# A minibinder against a phage terminase small subunit

We start with a helical minibinder of 68 residues, set against a P27 family phage terminase small subunit from Bradyrhizobium quebecense. Nothing here has been made or tested: all structures and binding effects are predictions.

The target: MTEHPVGNPPDHLSAETRVWWKQIAEHFDFEAYQRRVLQACAEAWDRKEQARLALVQYGLTYEDAKGMVRARPEIMIERDSRTAYLRAMRELDLEKAPPPNLRKTWEGEQPWEGQDT

The starting binder: SLTLFEILKKAMENEEDMDILKKYVSEDILEAFYEDEEFSEEELDEIEDNFAEFYQSDEFVEILKKYQ

Backbone model:
């Protein structure tokens, strides 16, 4: 019996998020509409991280053409993207899965991070 | 450079800025936020929801300018 290959993430996702997608797809059985939600989830995560990194690089404010200091739009982009990511995770019933940047548990991770005493 | 949450925590260490924050966010929430060192994405979402009105204020921009 042939299983549907669910482990092929969109090419435009970050490398870290494509790895996460494959791991999610290996552990969860998704219907076609859920795969669309998974893509929105992954895209929201990547937008959140891109906004976060822009704030690290450029700071939290900018000066407009009139010389007024304003909050960078990335503050709201990061917030809105985090909310979108979490909403998609809840819809897919993935709340227990680690986020893409918390690669604490797959077979090759270093055990000392969760080492018993 | 400091992250947004690091700046908010520094603002809570300043009496005048803490008084500003209390206009928007309850003192209990501010104290709970200040005490924690690490946040999950869900915790960050909840925190930012409580700061939503403050993020739209001119006072927020002034605090950002002060600490960045």
């Amino acid at each position: 019996m042939t299983e549907h290959p669910v482990g092929n993430p969109p090419d435009h996702l970050s490398a870290e998020t494509r790895v996460w997608w494959k791991q999610i797809a290996e552990h969860f059985d998704f219907e076609a509409y859920q795969r669309r939600v998974l893509q929105a989830c992954a895209e929201a995560w990547d937008r959140k991280e891109q906004a976060r990194l822009a704030l690290v690089q450029y700071g939290l404010t900018y000066e407009d053409a009139k010389g007024m200091v304003r909050a960078r739009p990335e503050i709201m982009i990061e917030r809105d993207s985090r909310t979108a990511y979490l909403r998609a995770m809840r819809e897919l019933d993935l709340e227990k899965a680690p986020p893409p940047n918390l690669r604490k548990t797959w077979e090759g991770e270093q055990p000392w991070e969760g080492q018993d005493t | 450079s400091l992250t947004l949450f690091e700046i908010l925590k520094k603002a809570m260490e300043n009496e005048e800025d803490m008084d500003i924050l209390k206009k928007y966010v309850s003192e209990d929430i501010l104290e709970a936020f200040y005490e924690d060192e690490e946040f999950s994405e869900e915790e960050l979402d909840e925190i930012e929801d409580n700061f939503a009105e403050f993020y739209q204020s001119d006072e927020f921009v002034e605090i950002l300018k002060k600490y960045q």

The binder sits on two patches. Its helix 4 presents Glu41, Asp45, Glu48 and Asp49 to a basic surface formed by the target's Lys48, Arg79 and Arg82. Its helices 1 and 5 cover a greasier patch around the target's Leu60, Val69, Ala71 and Ile75. Each new design makes swaps in the best binder so far, our working design, and is compared with it.

## Helix 4 and the hydrophobic patch

We begin with L44Q and Q68Y, which together are predicted to be strongly unfavorable for binding. Binder Leu44 lies against the target's Arg82, and Gln68, the binder's last residue, hydrogen-bonds to target Thr61. The variant has no reliable placement, so we cannot tell which swap is responsible.

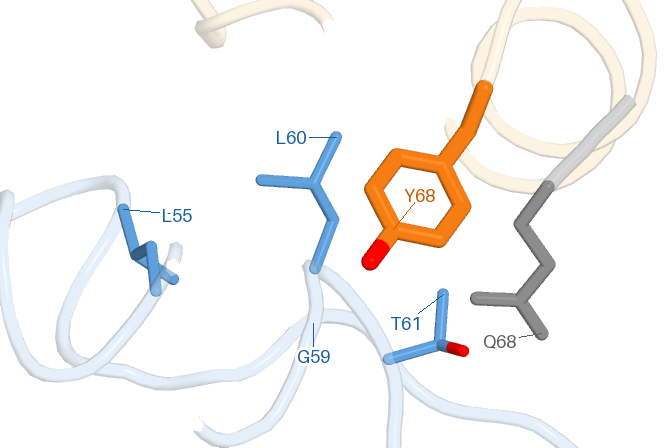
Q68Y near target Leu55, Gly59, Leu60 and Thr61, with the old side chain gray, the new one orange and the target's residues blue. Only one of the repeated predictions is pictured each time, with dashes for its possible hydrogen bonds; the text follows the consensus of the predictions, so the two can differ.

The E42N and F60R design loses much of its predicted affinity. Binder Glu42 only grazes the target's Leu86, while Phe60 rests on target Ile75. The new complex is too uncertain to read, but a charged arginine is plausibly a poor fit for that greasy spot.

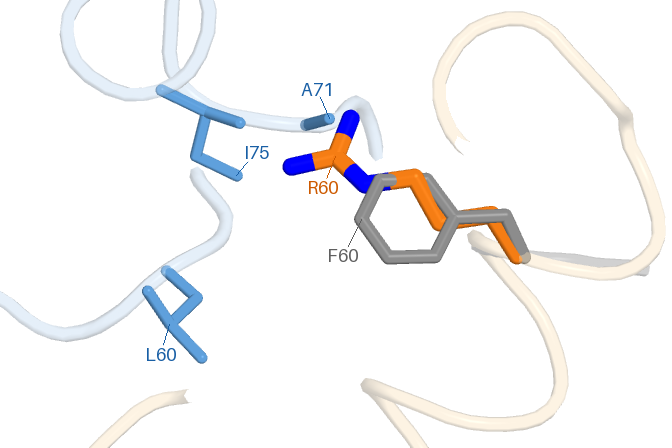
F60R laid onto the earlier pose, with target Leu60, Ala71 and Ile75.

Next come L4F and D45S, computed to be sharply affinity-reducing. Binder Leu4 meets the target's Leu60, and Asp45 touches target Arg82 and Leu86 while hydrogen-bonding to Thr83. One swap adds bulk and the other removes charge, but without a dependable pose either could be the cause.

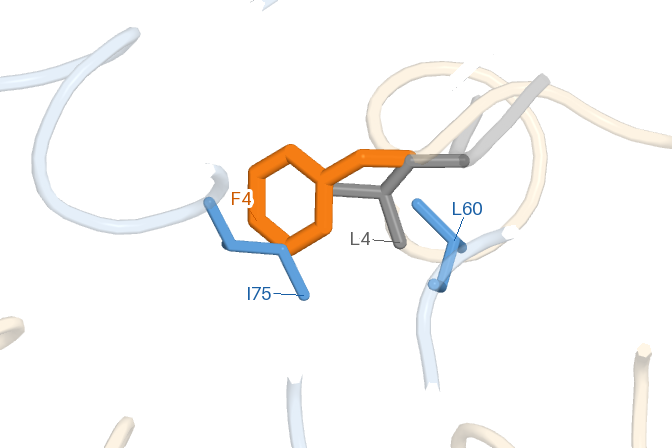
L4F beside target Leu60 and Ile75.

Against the working design, E48L with K65E loses heavily on predicted affinity. The binder shifts, and Glu65 still touches the target's Val69 as lysine did. Binder Glu48 lay along target Arg79 and formed a salt bridge with Arg82; leucine hardly reaches either. That lost charge pair is a likely contributor.

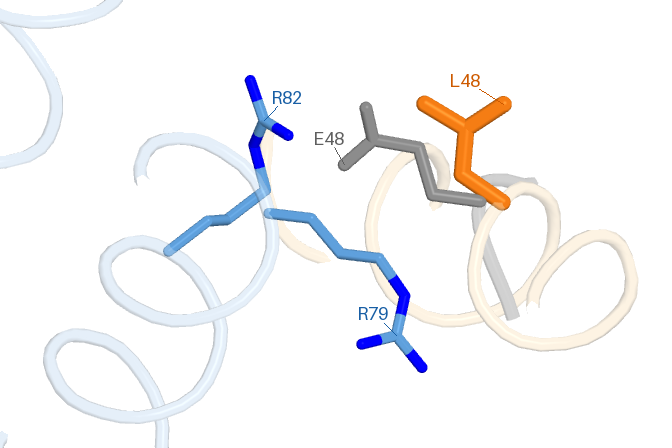
E48L beside target Arg79 and Arg82.

With E42I and L64N, the modelled complex binds far less tightly, and no clear pose emerges. Binder Glu42 is peripheral, whereas Leu64 nestles among the target's Leu60, Thr61 and Ala71. A shorter, polar asparagine would probably cover that surface poorly. We still have the starting binder as our working design.

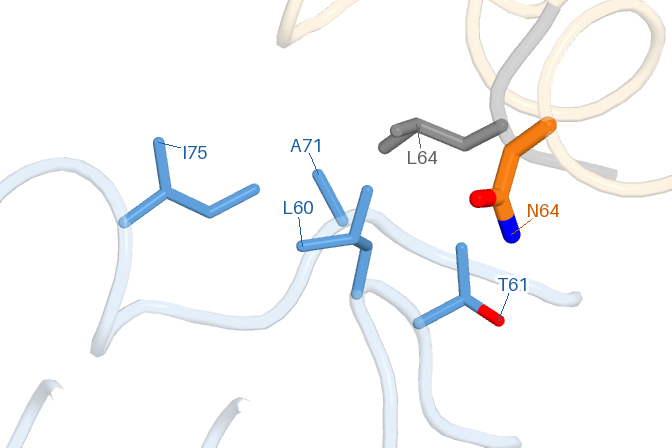
L64N among target Leu60, Thr61, Ala71 and Ile75.

## The N-terminus and the arginine patch

Now take L2K and L44K, predicted to be favorable for binding. Binder Lys2 only brushes the target's Leu60, as leucine did. Lys44 still lies against target Arg82, now bringing two positive charges close together. These contacts don't explain the gain, and neither swap can claim it alone. Both carry forward into the working design.

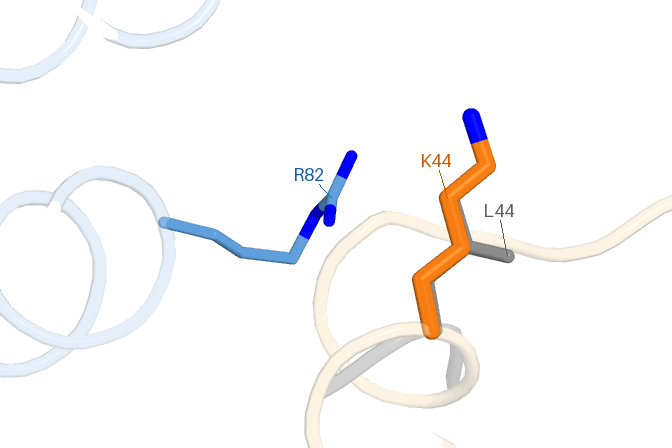
L44K beside target Arg82.

The S1N and T3D design gains predicted affinity. Binder Ser1 hydrogen-bonded to the backbone of target Val56, and Thr3 skimmed target Leu60. Neither replacement keeps a steady contact, and binder Ile7 leaves Leu60 too.

But look at the neighbors. Binder Lys2 now hydrogen-bonds to the backbone of target Val56 and Gln57 and rests on Gly59. Binder Gln68 adds contact with target Gly59 and Leu60, including a backbone hydrogen bond to the latter. The benefit may therefore be indirect. This becomes the working design.

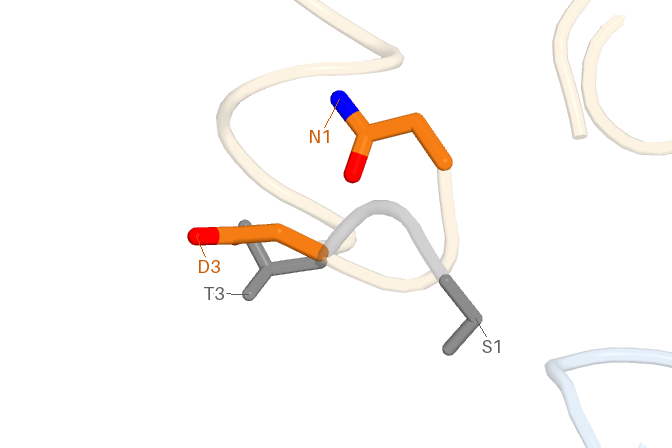
S1N and T3D, with the old binder laid onto the new pose and no target residue close enough to draw.

D45S with E48D comes out roughly affinity-neutral in the prediction. Binder Ser45 still touches the target's Arg82 but gives up Leu86 and the hydrogen bond to Thr83. Asp48 keeps the contact with target Arg79 and the Arg82 salt bridge, and no longer sits close to the like-charged target Glu78. The changes may offset each other, or both may be mild. We keep the working design.

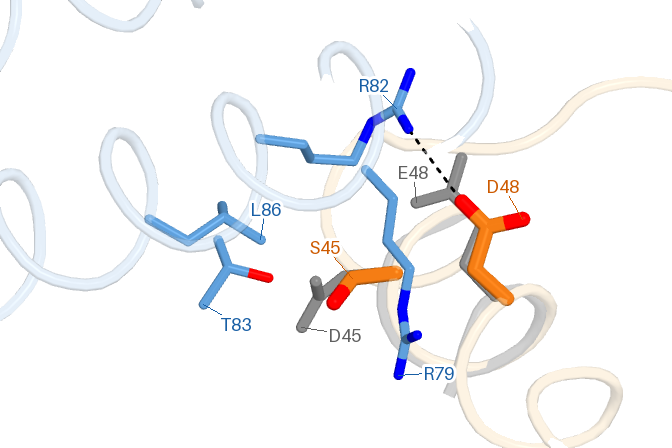
D45S and E48D with target Arg79, Arg82, Thr83 and Leu86.

Compared with it, L4A plus E48L loses badly on predicted affinity. Alanine offers less surface than binder Leu4 to the target's Leu60, and leucine at binder position 48 cannot form the salt bridge to target Arg82. Both could matter, though the variant's placement is too uncertain to check.

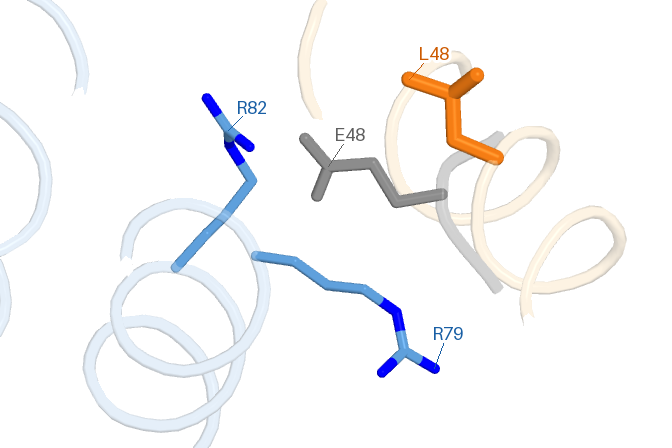
E48L laid onto the earlier pose, with target Arg79 and Arg82.

The complex with K2S and K65L is expected to bind much less tightly. Binder Leu65 keeps the contact with target Val69, but Ser2 loses lysine's backbone hydrogen bonds and merely grazes target Leu60. Farther away, binder Glu41 lets go of target Trp45 and Lys48. New contacts, from binder Glu42 to target Arg90 and binder Val61 to target Arg70, apparently don't compensate.

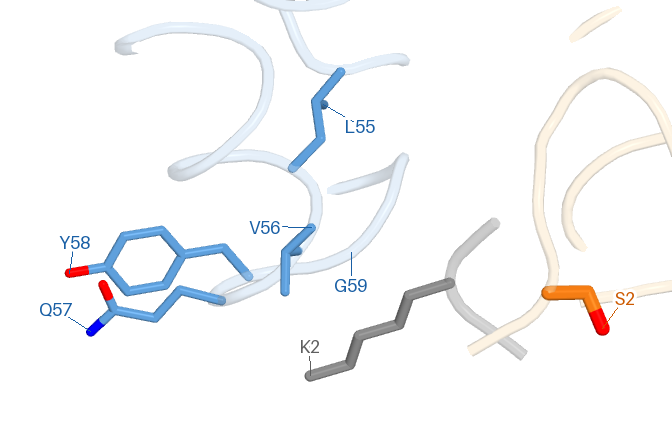
K2S beside the target stretch from Leu55 to Gly59.

## The C-terminus and the acidic face

K44I together with Q68L is predicted to be very unfavorable for binding. Isoleucine removes the binder's positive charge beside the target's Arg82, which sounds helpful. Leucine, though, lacks the amide with which binder Gln68 can hydrogen-bond around target Leu60 and Thr61. No trustworthy pose is available to separate the effects.

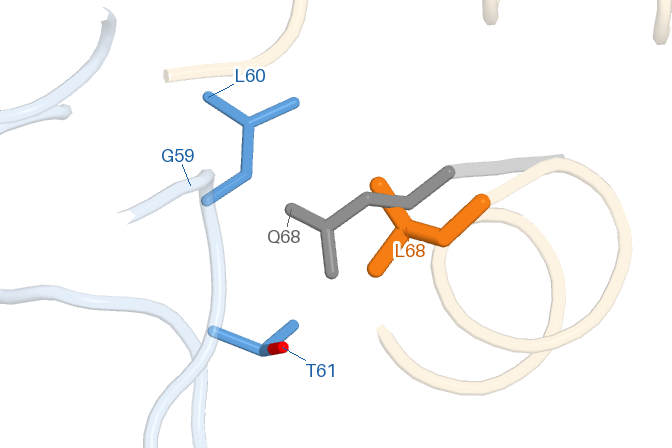
Q68L laid onto the earlier pose, with target Gly59, Leu60 and Thr61.

The E41L and Q68A design loses a great deal of computed affinity. Binder Glu41 lay on the target's Trp45 and bridged to Lys48 and Arg82. In a shifted pose, Leu41 instead meets target Met89, Arg90 and Glu95, while Ala68 loses glutamine's hydrogen bonds. Binder Lys44 and Asp45 leave target Arg82, and binder Phe5 and Phe33 reach target Trp106. This suggests Glu41 helps hold helix 4 in register.

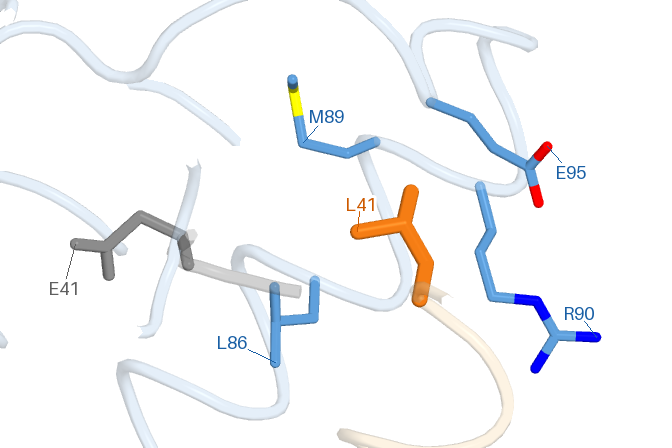
E41L with the old binder laid onto the new pose, near target Leu86, Met89, Arg90 and Glu95.

For E42W with F60R, the prediction is strongly affinity-reducing, with no settled pose. Binder Glu42 now rests on the target's Leu86, where tryptophan adds considerable bulk. Binder Phe60 covers target Ala71 and Ile75. Arginine there has appeared in two losing pairs, which suggests this patch prefers a hydrophobic partner.

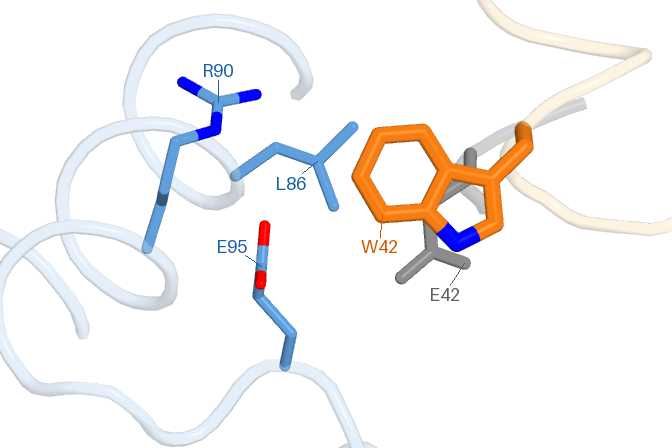
E42W laid onto the earlier pose, with target Leu86, Arg90 and Glu95.

E42A with E48V also falls far behind the working design on predicted affinity. The swaps remove two acids from helix 4, one touching the target's Leu86 and one paired with its Arg82. We can't place the variant reliably, but a less negative face plausibly suits this basic surface less well.

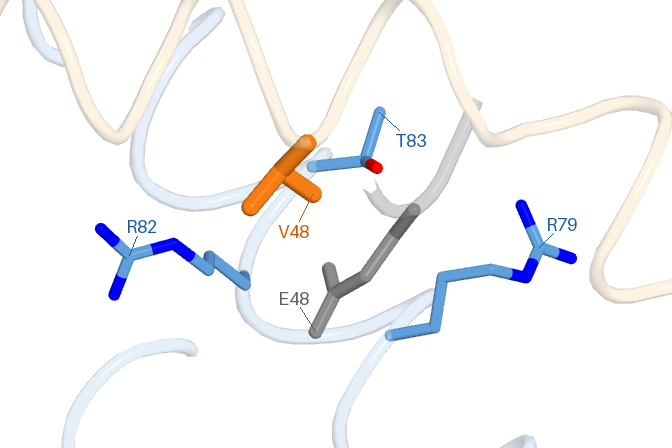
E48V near target Arg79, Arg82 and Thr83.

With L4V and E41K, the complex is modelled as binding far less tightly, and its arrangement is unresolved. Valine shortens the binder side chain that meets the target's Leu60. Lysine reverses the binder charge facing target Lys48 and Arg82, probably replacing attraction with repulsion.

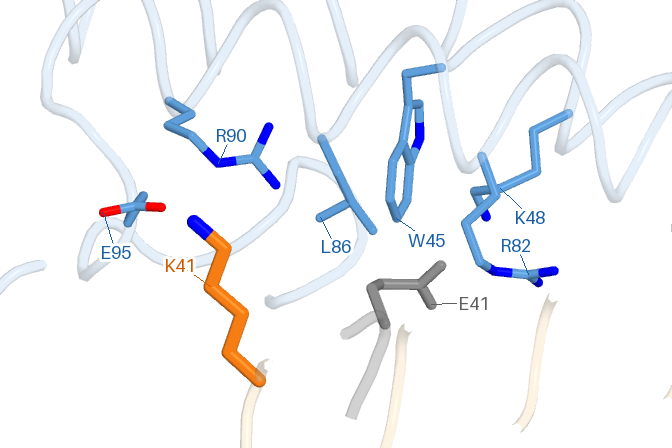
E41K laid onto the earlier pose, with target Trp45, Lys48 and Arg82 among the residues drawn.

E48D with Q68S is predicted to be about neutral for binding. Binder Asp48 again preserves the salt bridge to the target's Arg82. Ser68 loses glutamine's hydrogen bonds and scarcely touches target Thr61, while binder Ile7 returns to target Leu60. So those hydrogen bonds seem dispensable, at least in this pairing. The working design stays.

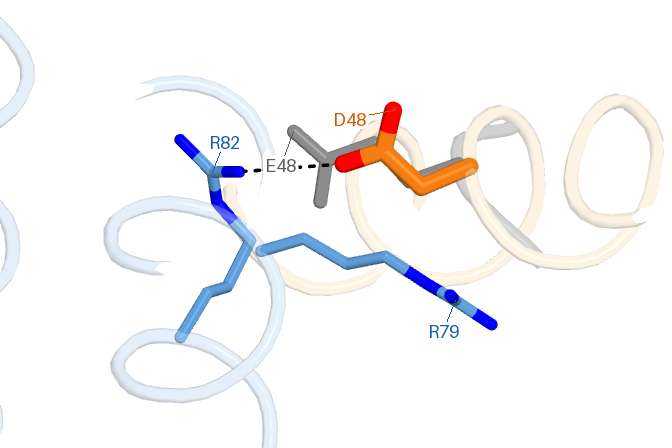
E48D beside target Arg79 and Arg82.

The E48L and Y55F design loses predicted affinity by a wide margin and has no dependable pose. Binder Tyr55, which rests on the target's Met76, gives up only its hydroxyl. Position 48 gives up the charge that pairs with target Arg82, making it the likelier cause.

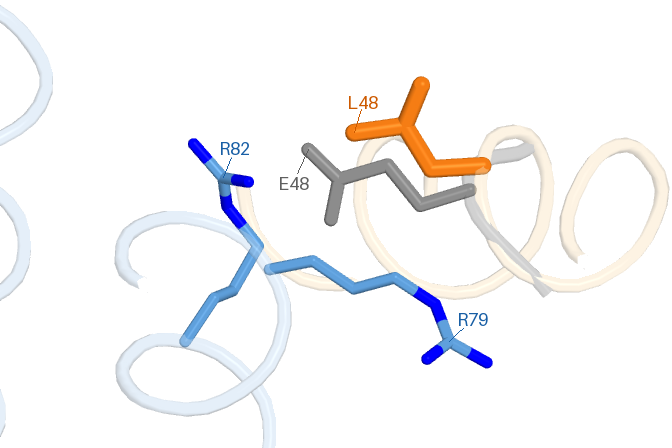
E48L laid onto the earlier pose, with target Arg79 and Arg82.

## What this target wants

The best design carries S1N, L2K, T3D and L44K. It is predicted to bind far better than the start, with a confidently modelled interface.

Its sequence: NKDLFEILKKAMENEEDMDILKKYVSEDILEAFYEDEEFSEEEKDEIEDNFAEFYQSDEFVEILKKYQ

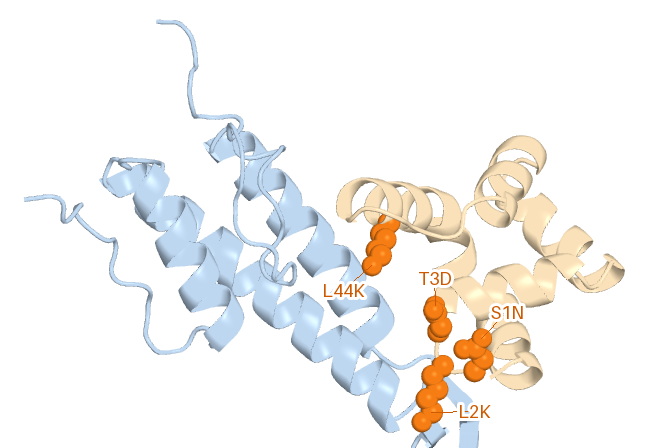
The whole final complex, with the target pale blue, the binder pale orange and the side chains that differ from the start as orange spheres.

The swaps all came in pairs, so lessons about single positions are inferences. The predictions favor an acidic helix 4: binder Glu41 facing target Lys48 and Arg82, Asp49 facing target Arg79, and glutamate or aspartate at binder position 48 for target Arg82. Every design with a hydrophobic residue at 48 fares far worse, as do those with leucine or lysine at 41. Binder position 45 can accept serine alongside Asp48, and Lys44 is accommodated despite its charge.

On the other patch, the predictions favor keeping binder Leu4, Phe60 and Leu64 against the target's Leu60, Ala71 and Ile75, with binder Val61 and Lys65 on target Val69. They also favor binder Lys2 reaching the backbone of target Val56 and Gln57, and glutamine or serine at the binder's C-terminus.

The changes to avoid, by these predictions, are stripping the salt-bridging acids from helix 4, resizing binder Leu4, and putting polar or charged side chains at binder positions 60 and 64.